Side-chain changes in an antibody Fv against a bacterial DUF3343 domain

The surface this Fv covered on its target, a bacterial DUF3343 domain-containing protein, ran from one face of a helix, through a short loop and along a strand to the C-terminal tail. It mixed charged side chains with aromatic ones and accessible backbone. All structures here were computed, and so was every verdict on whether binding rose, fell or held; nothing was measured.

Target sequence: MTQYGVVLFYTTSSVMQAEKLLKTEGCSIKLVPTPRQFSSDCGIALRFDWDCREKIKLVLDDAKIEFDAVYFLDKQ

Starting Fv: VH: QVQLQQPGTELVKPGASVKLSCKASGYTSSYQKTHWVKQRPGQGLEWIGHILDYSGRTNYNEKFKRMATLTVDKSSSTAYMQLSSLTSEDSAVYYCARNDYNFFNGLAYWGQGTSVTVSS VL: EIQMTQTTSSLSASLGDRVTISCRASQDIGDDLNWYQQKPDGTVKLLIYYSEPGNSGVPSRFSGSGSGTDYSLTISNLEQEDIATYFCQQYLGRQNTFGGGTKLEIK

Backbone model:
């Protein structure tokens, strides 16, 4: 049973750049419309398998890709 | 681990400005946020805003937008909050706080707070 | 914006008691909520990051519960060191808002 997180970004350019980098890192990711419960400057967000959250942070930080927030989606 | 250093007290006259500092030691990241929180004596915590340490991008509580200005000096790992046009109602403890790099959403590290006293 | 309400501002209990501190959000916050402890000397500690699985570092006698708009912090087997003010805080919106706090005293 896969648990998901989502990364919110400030710009579409950042989302596309992040997707490109993270595909090569072996993380299962998907571009999704930004879930409606979140306030975001960008209508596209990046959903990822929660277990990849450390890789997500390291890759985005190393590439200087600014992100707004990260949320866990599969709440109890 | 992260430690946040704040000066202990500031005495300020009404109508003046003050610039509070928050120096981070230990881990720093280009995507860390520094948050600022106000607490008047005997009152609760009020979120003022945050700043991203790398880009300087800010987000403010609307209540404080006209009096608070957040900046960051990346080279010294120091965040600043300038409060302007102070009145006695601005006398409070002002904390800085940061998330843990490993957790996105909790303010895991807190400074000891700066006590600002505005008096005539 | 999202407002957080802690209707009980202070609460007295005995050592060993089980106490529950309530927090209500003005809208569904999807479990995007944390709890903080502020000791009498002003020291603030993140107590529970409610919704991130794999989190640790809090004593087992503290637990968070709730969903939607209604959330609780339960302290079992109350100890002297638990004298503090407890704040909830939502992080769903871009505005990080705190509840008004609940001061816990040991009688």
């Amino acid at each position: 049973m896969t648990q998901y997180g989502v990364v919110l970004f400030y710009t579409t350019s950042s989302v596309m750049q992040a997707e490109k980098l993270l595909k090569t890192e072996g993380c299962s990711i998907k571009l999704v419309p930004t879930p409606r419960q979140f306030s975001s400057d960008c209508g596209i967000a990046l959903r990822f398998d929660w277990d990849c959250r450390e890789k997500i942070k390291l890759v985005l930080d190393d590439a200087k890709i600014e992100f707004d927030a990260v949320y866990f989606l599969d709440k109890q | 681990q992260v430690q946040l250093q704040q000066p202990g007290t500031e005495l300020v006259k009404p109508g003046a400005s003050v610039k509070l500092s928050c120096k981070a030691s230990g881990y720093t990241s280009s995507y860390q946020k520094t948050h600022w929180v106000k607490q008047r004596p005997g009152q609760g915590l009020e979120w003022i805003g945050h700043i991203l340490d790398y880009s300087g991008r800010t987000n403010y509580n609307e209540k404080f937008k006209r009096m608070a200005t957040l900046t960051v000096d990346k080279s010294s790992s120091t965040a600043y909050m300038q409060l302007s046009s102070l009145t006695s109602e601005d006398s409070a403890v002002y904390y800085c706080a940061r998330n843990d790099y490993n957790f996105f959403n909790g303010l895991a590290y807190w400074g000891q707070g700066t006590s600002v006293t505005v008096s005539s | 914006e999202i407002q957080m309400t802690q209707t009980t501002s202070s609460l007295s209990a005995s050592l060993g008691d089980r106490v529950t501190i309530s927090c209500r959000a003005s809208q569904d916050i999807g479990d995007d909520l944390n709890w903080y402890q502020q000791k009498p000397d002003g020291t603030v500690k993140l107590l529970i990051y409610y919704s991130e699985p794999g989190n640790s570092g809090v004593p087992s006698r503290f637990s968070g519960s709730g969903s939607g708009t209604d959330y609780s912090l339960t302290i079992s087997n109350l100890e002297q060191e638990d004298i503090a003010t407890y704040f909830c805080q939502q992080y769903l919106g871009r505005q990080n808002t705190f509840g008004g706090g609940t001061k816990l005293e040991i009688k």

Numbering is sequential along each chain rather than Kabat-style. Binder residues are marked heavy or light, and all others belong to the target. Each variant was built on, and compared with, the best design so far, called the reference.

The first change was heavy p.Tyr31Asn, in CDR-H1, where the tyrosine rested against Phe67. Scoring suggested better binding to the target, and this variant became the reference. The asparagine still touched Phe67, but its side chain also hydrogen-bonded to the backbone of Ile65 and Phe67, and its own backbone bonded to Asp61. A short amide can both donate and accept hydrogen bonds, which probably suited the exposed backbone of this loop.

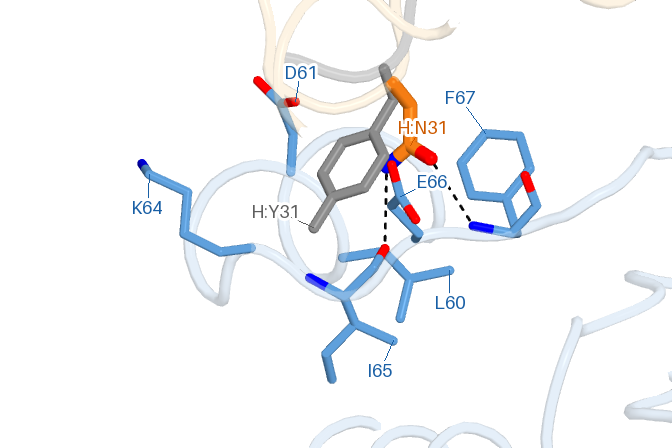
Heavy p.Tyr31Asn near Asp61, Ile65 and Phe67, with the old side chain in gray, the new one in orange and target residues in blue. Dashes in these pictures mark polar contacts in a single prediction; a bond that most other predictions lack is treated as absent in the text.

Heavy p.Asn31Ser replaced that amide, which reached Ile65 and Phe67, with a hydroxyl. It was expected to weaken the complex, so the asparagine stayed. Serine only grazed Asp61 and made none of the bonds to the loop backbone. It was presumably too short to bridge the gap.

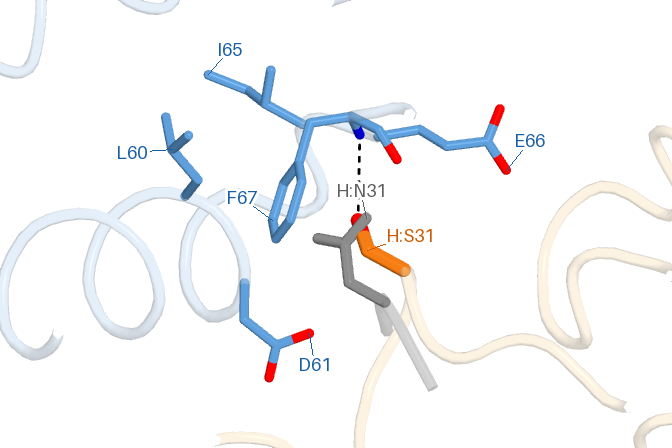
Heavy p.Asn31Ser beside Asp61, Ile65 and Phe67.

In CDR-H3, heavy p.Asn102Leu changed a residue that only brushed Glu54 and Lys57 on the helix. Binding-wise, the variant was predicted to be improved, and it became the reference, carrying heavy Asn31 along. Leucine lay against Arg53 and Glu54 and made a backbone hydrogen bond to Arg53. Charged side chains have nonpolar stems, and covering these may have been the benefit. Elsewhere, heavy Phe104 reached Trp50, and heavy Ser29 picked up Lys57 and Asp61.

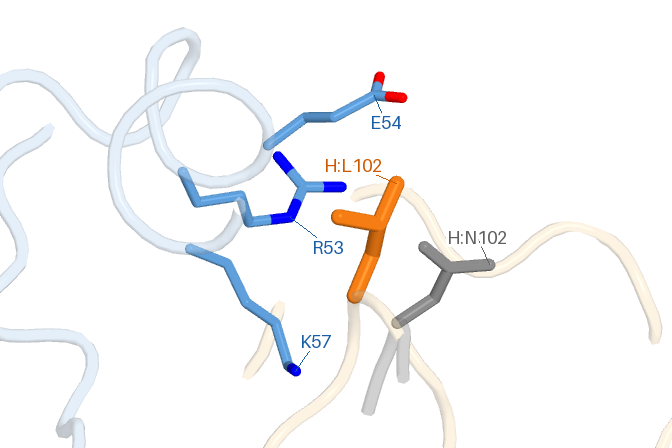
Heavy p.Asn102Leu beside Arg53, Glu54 and Lys57.

Light p.Tyr91Gly removed a CDR-L3 side chain from a residue that leaned on Tyr71 and bonded to it through the backbone. The calculation pointed to much poorer binding, and the change was dropped. Glycine hardly reached Tyr71, and the hydrogen bond went too. The ring had probably supplied contact area while helping to hold the loop in position.

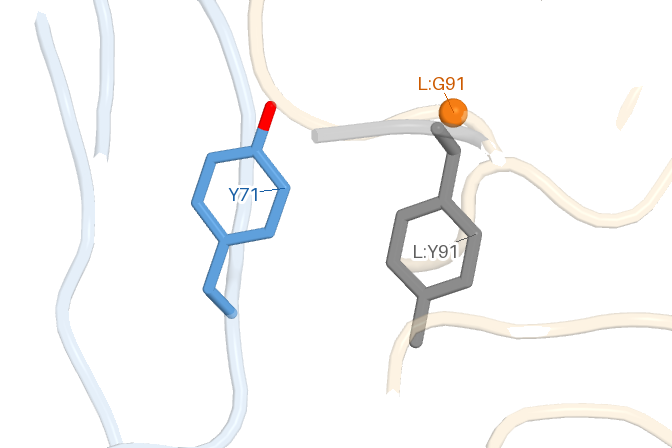
Light p.Tyr91Gly beside Tyr71.

Heavy p.Asn31His revisited the CDR-H1 asparagine, which in the current reference also used its side chain to bond to Asp61, besides holding the backbone of Ile65 and Phe67. The complex was expected to be far weaker, and the reference stood. Histidine merely rested against Asp61. Although it can donate and accept hydrogen bonds, its bulkier ring apparently could not place those groups where the amide had.

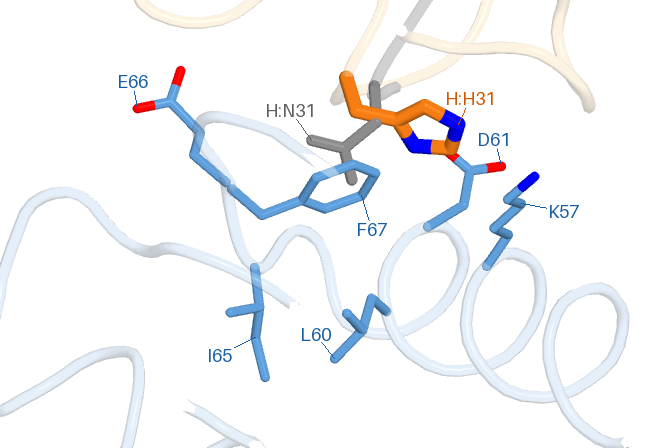
Heavy p.Asn31His among Asp61, Ile65 and Phe67.

Heavy p.Asn31Ser then came up again, now with heavy Leu102 present and the asparagine tied to Asp61, Ile65 and Phe67. Binding was predicted to be impaired, so it was not kept. Serine touched Phe67 this time but made no hydrogen bonds to the target. Seeing this in both backgrounds suggested that being small and polar was not enough.

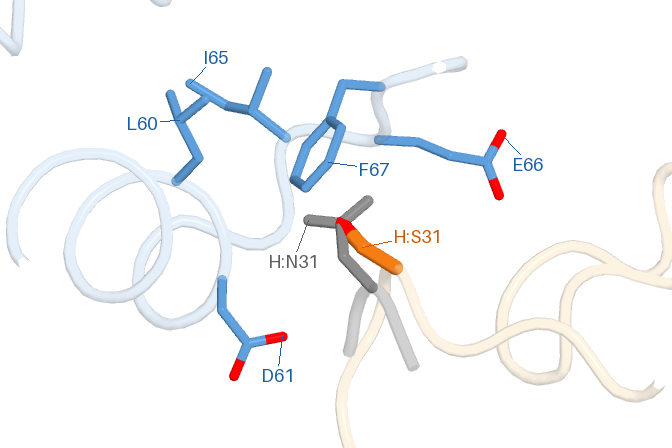
Heavy p.Asn31Ser, in the heavy Leu102 background, near Asp61, Ile65 and Phe67.

Heavy p.Lys33Arg altered a CDR-H1 lysine that hydrogen-bonded to the backbone of Asp68. Scoring indicated about the same binding, and lysine remained. Arginine kept that bond and added others to Tyr10 and the Phe67 backbone. Either long, positive donor seemed to serve, and the extra bonds brought no clear gain. The heavy Ser29 contacts with Lys57 and Asp61 disappeared here, as they had in several weaker variants, so their loss alone was a poor guide to the outcome.

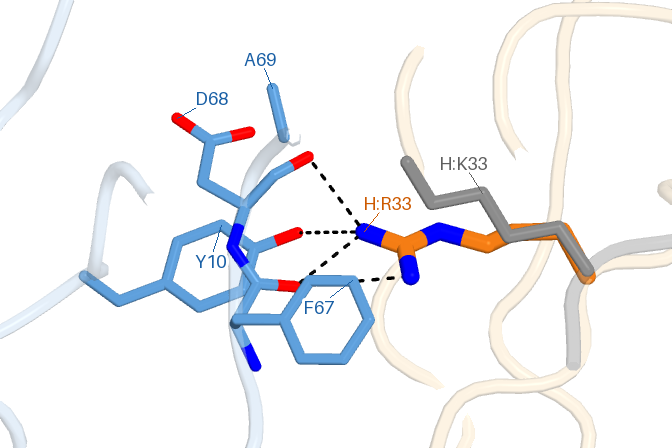
Heavy p.Lys33Arg beside Tyr10, Phe67 and Asp68.

Heavy p.Asn31Ile put a branched hydrocarbon in place of the amide that bonded to Asp61 and the loop backbone. This was expected to loosen the complex, and it was set aside. Isoleucine fitted against Leu60, Asp61 and the whole stretch from Lys64 to Phe67, and the backbone bond to Asp61 survived. Its side chain could not form hydrogen bonds, however, and broad nonpolar contact apparently did not make up for them.

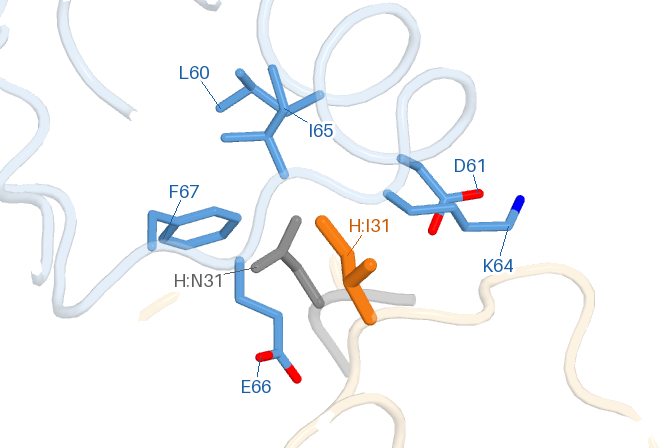
Heavy p.Asn31Ile among Leu60, Asp61 and Lys64 through Phe67.

In CDR-L2, light p.Pro53Ser changed a proline nestled against Trp50 and Phe72. The variant was modelled as a poorer binder, and proline was retained. Serine made no lasting contact with the target, although light Tyr50 moved against Phe72. Proline rings sit well on aromatic faces and also stiffen loops, and losing either property could have contributed.

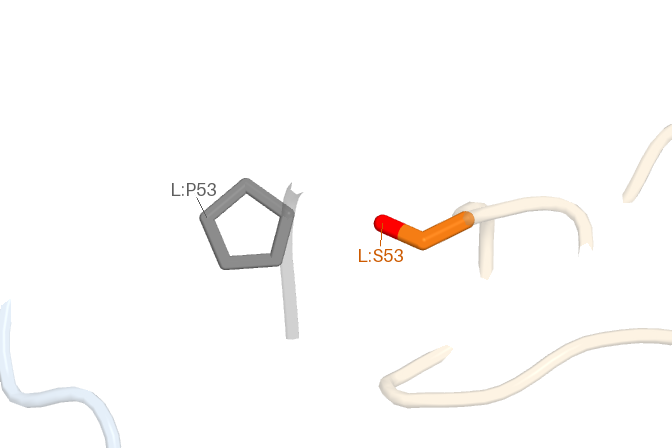
Light p.Pro53Ser, with the old binder laid onto the new pose and no target residue near enough to be drawn.

Heavy p.Phe104Leu exchanged a CDR-H3 ring that lay among Trp50, Arg53, Lys57 and Val70. Scoring suggested poorer binding, leaving the reference as it was. Leucine kept Lys57 and touched Phe67, but lost Trp50, Arg53 and Val70. The site probably needed a broad, flat side chain to span the space between helix and strand.

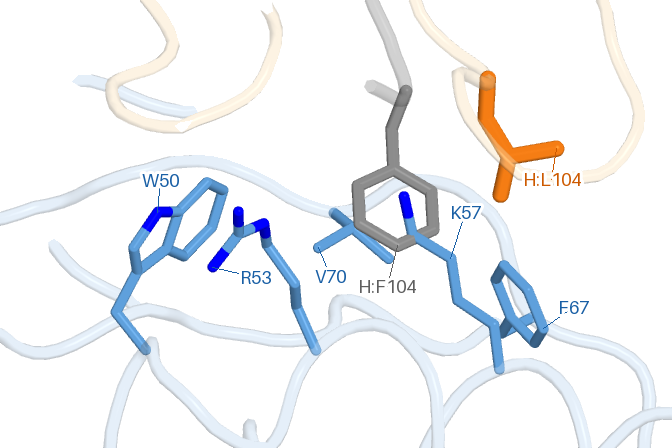
Heavy p.Phe104Leu among Trp50, Arg53, Lys57, Phe67 and Val70.

Heavy p.Leu52Ile moved the branch point of a CDR-H2 side chain that touched Glu66. The complex was expected to be essentially unchanged, and leucine stayed. Isoleucine still met Glu66 and also reached Tyr10, with the rest of the interface undisturbed. The exact shape of this medium-sized nonpolar residue seemed to matter little.

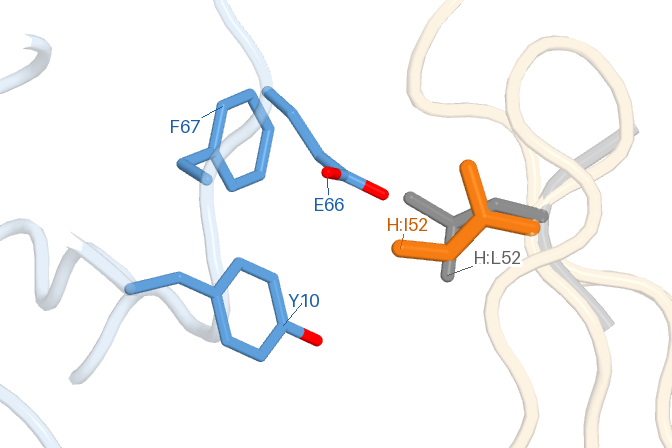
Heavy p.Leu52Ile beside Tyr10 and Glu66.

Light p.Tyr91Lys placed a flexible, positive chain where the tyrosine had lain against Tyr71 and made a backbone bond to it. Predicted binding was severely impaired, and the change was discarded. The backbone bond persisted, but the close side-chain contact did not. The Fv also shifted on the target, bringing light Asp31 near the like-charged Asp74. Together with the glycine result, this suggested that the aromatic ring mattered and that the backbone bond could not stand in for it.

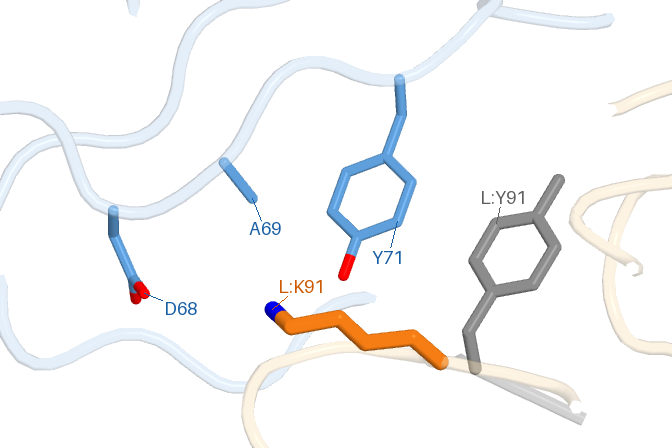
Light p.Tyr91Lys beside Asp68, Ala69 and Tyr71.

In CDR-L1, light p.Asp31Glu lengthened an acidic residue that rested against Lys75. The calculation showed no real difference in binding, so aspartate remained. Glutamate kept the Lys75 contact and added a hydrogen bond to the backbone of Gln76. Chain ends tend to be mobile and wet, which may be why a bond to this terminal residue counted for little.

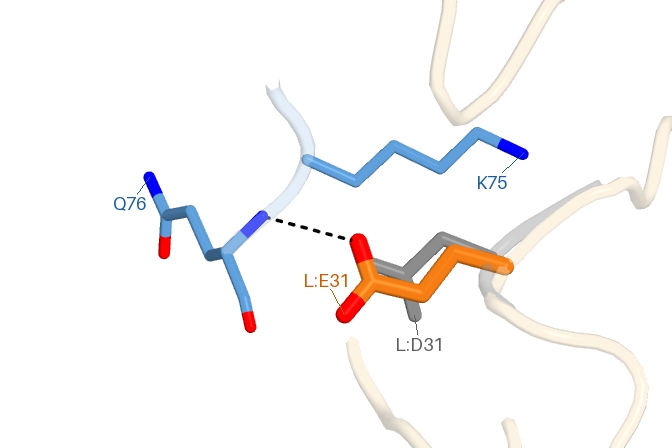
Light p.Asp31Glu beside Lys75 and Gln76.

Heavy p.Asn31Tyr restored the starting residue in place of the asparagine bonded to Asp61, Ile65 and Phe67. The reversion was expected to weaken the complex greatly, and it was not adopted. Tyrosine lay against Asp61 and Phe67 without hydrogen-bonding to either, and heavy Ser30 lost its bond to the Asp61 backbone. As with histidine, a ring seemed too bulky for a site that rewarded closely placed polar groups.

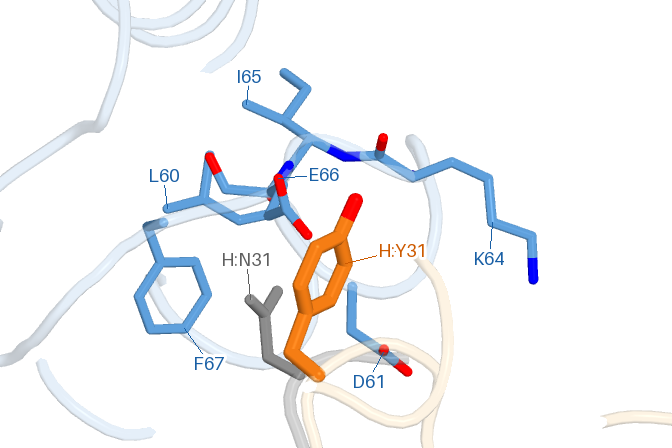
Heavy p.Asn31Tyr near Asp61, Ile65 and Phe67.

Heavy p.Phe104Ile put a beta-branched side chain in place of the ring contacting Trp50, Arg53, Lys57 and Val70. Binding-wise, the variant was predicted to be worse, and phenylalanine stayed. Isoleucine touched Val70 and Phe67 but no longer reached Trp50, Arg53 or Lys57. Like leucine, it covered only part of the site, so hydrophobicity without the ring's reach appeared insufficient.

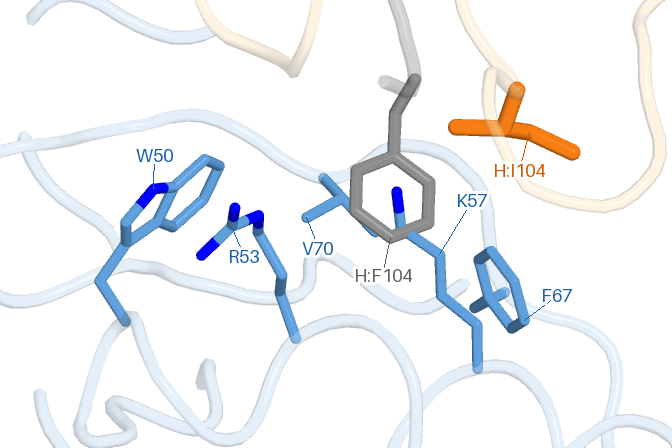
Heavy p.Phe104Ile among Trp50, Arg53, Lys57, Phe67 and Val70.

The best design overall was heavy p.Tyr31Asn/p.Asn102Leu, with the light chain unchanged. It was predicted to bind far better than the starting Fv, and its interface was modelled with confidence.

Final Fv: VH: QVQLQQPGTELVKPGASVKLSCKASGYTSSNQKTHWVKQRPGQGLEWIGHILDYSGRTNYNEKFKRMATLTVDKSSSTAYMQLSSLTSEDSAVYYCARNDYLFFNGLAYWGQGTSVTVSS VL: EIQMTQTTSSLSASLGDRVTISCRASQDIGDDLNWYQQKPDGTVKLLIYYSEPGNSGVPSRFSGSGSGTDYSLTISNLEQEDIATYFCQQYLGRQNTFGGGTKLEIK

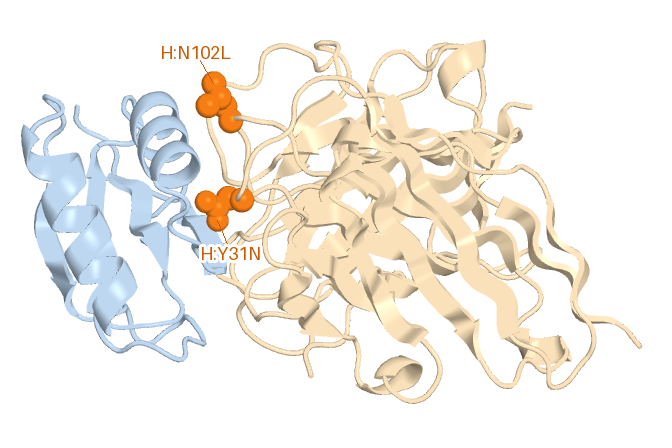
The whole final complex, with the target in pale blue, the binder in pale orange and the side chains that differ from the start as orange spheres.

For this target, the predictions favored a compact amide at heavy 31, bonding to Asp61 and the backbone of Ile65 and Phe67. They favored leucine over asparagine at heavy 102, against Arg53 and Glu54, and an aromatic ring at heavy 104, reaching from Trp50 and the helix to Val70. On the light chain, they favored tyrosine at 91 against Tyr71, and proline at 53 against Trp50 and Phe72.

There was room for lysine or arginine at heavy 33, leucine or isoleucine at heavy 52, and either acid at light 31. Salt bridges from heavy Arg57 to Glu66, light Asp32 to Lys75, and light Arg94 to Asp41 and Asp68 were present at both start and finish, but their importance went untested.

The predictions argued most strongly against a ring at heavy 31 and against giving up the ring at light 91. They also disfavored serine or isoleucine at heavy 31, smaller aliphatic residues at heavy 104, and serine at light 53. Extra contacts alone did not reliably improve predicted binding; the side chain also had to suit the shape and hydrogen-bonding needs of its site.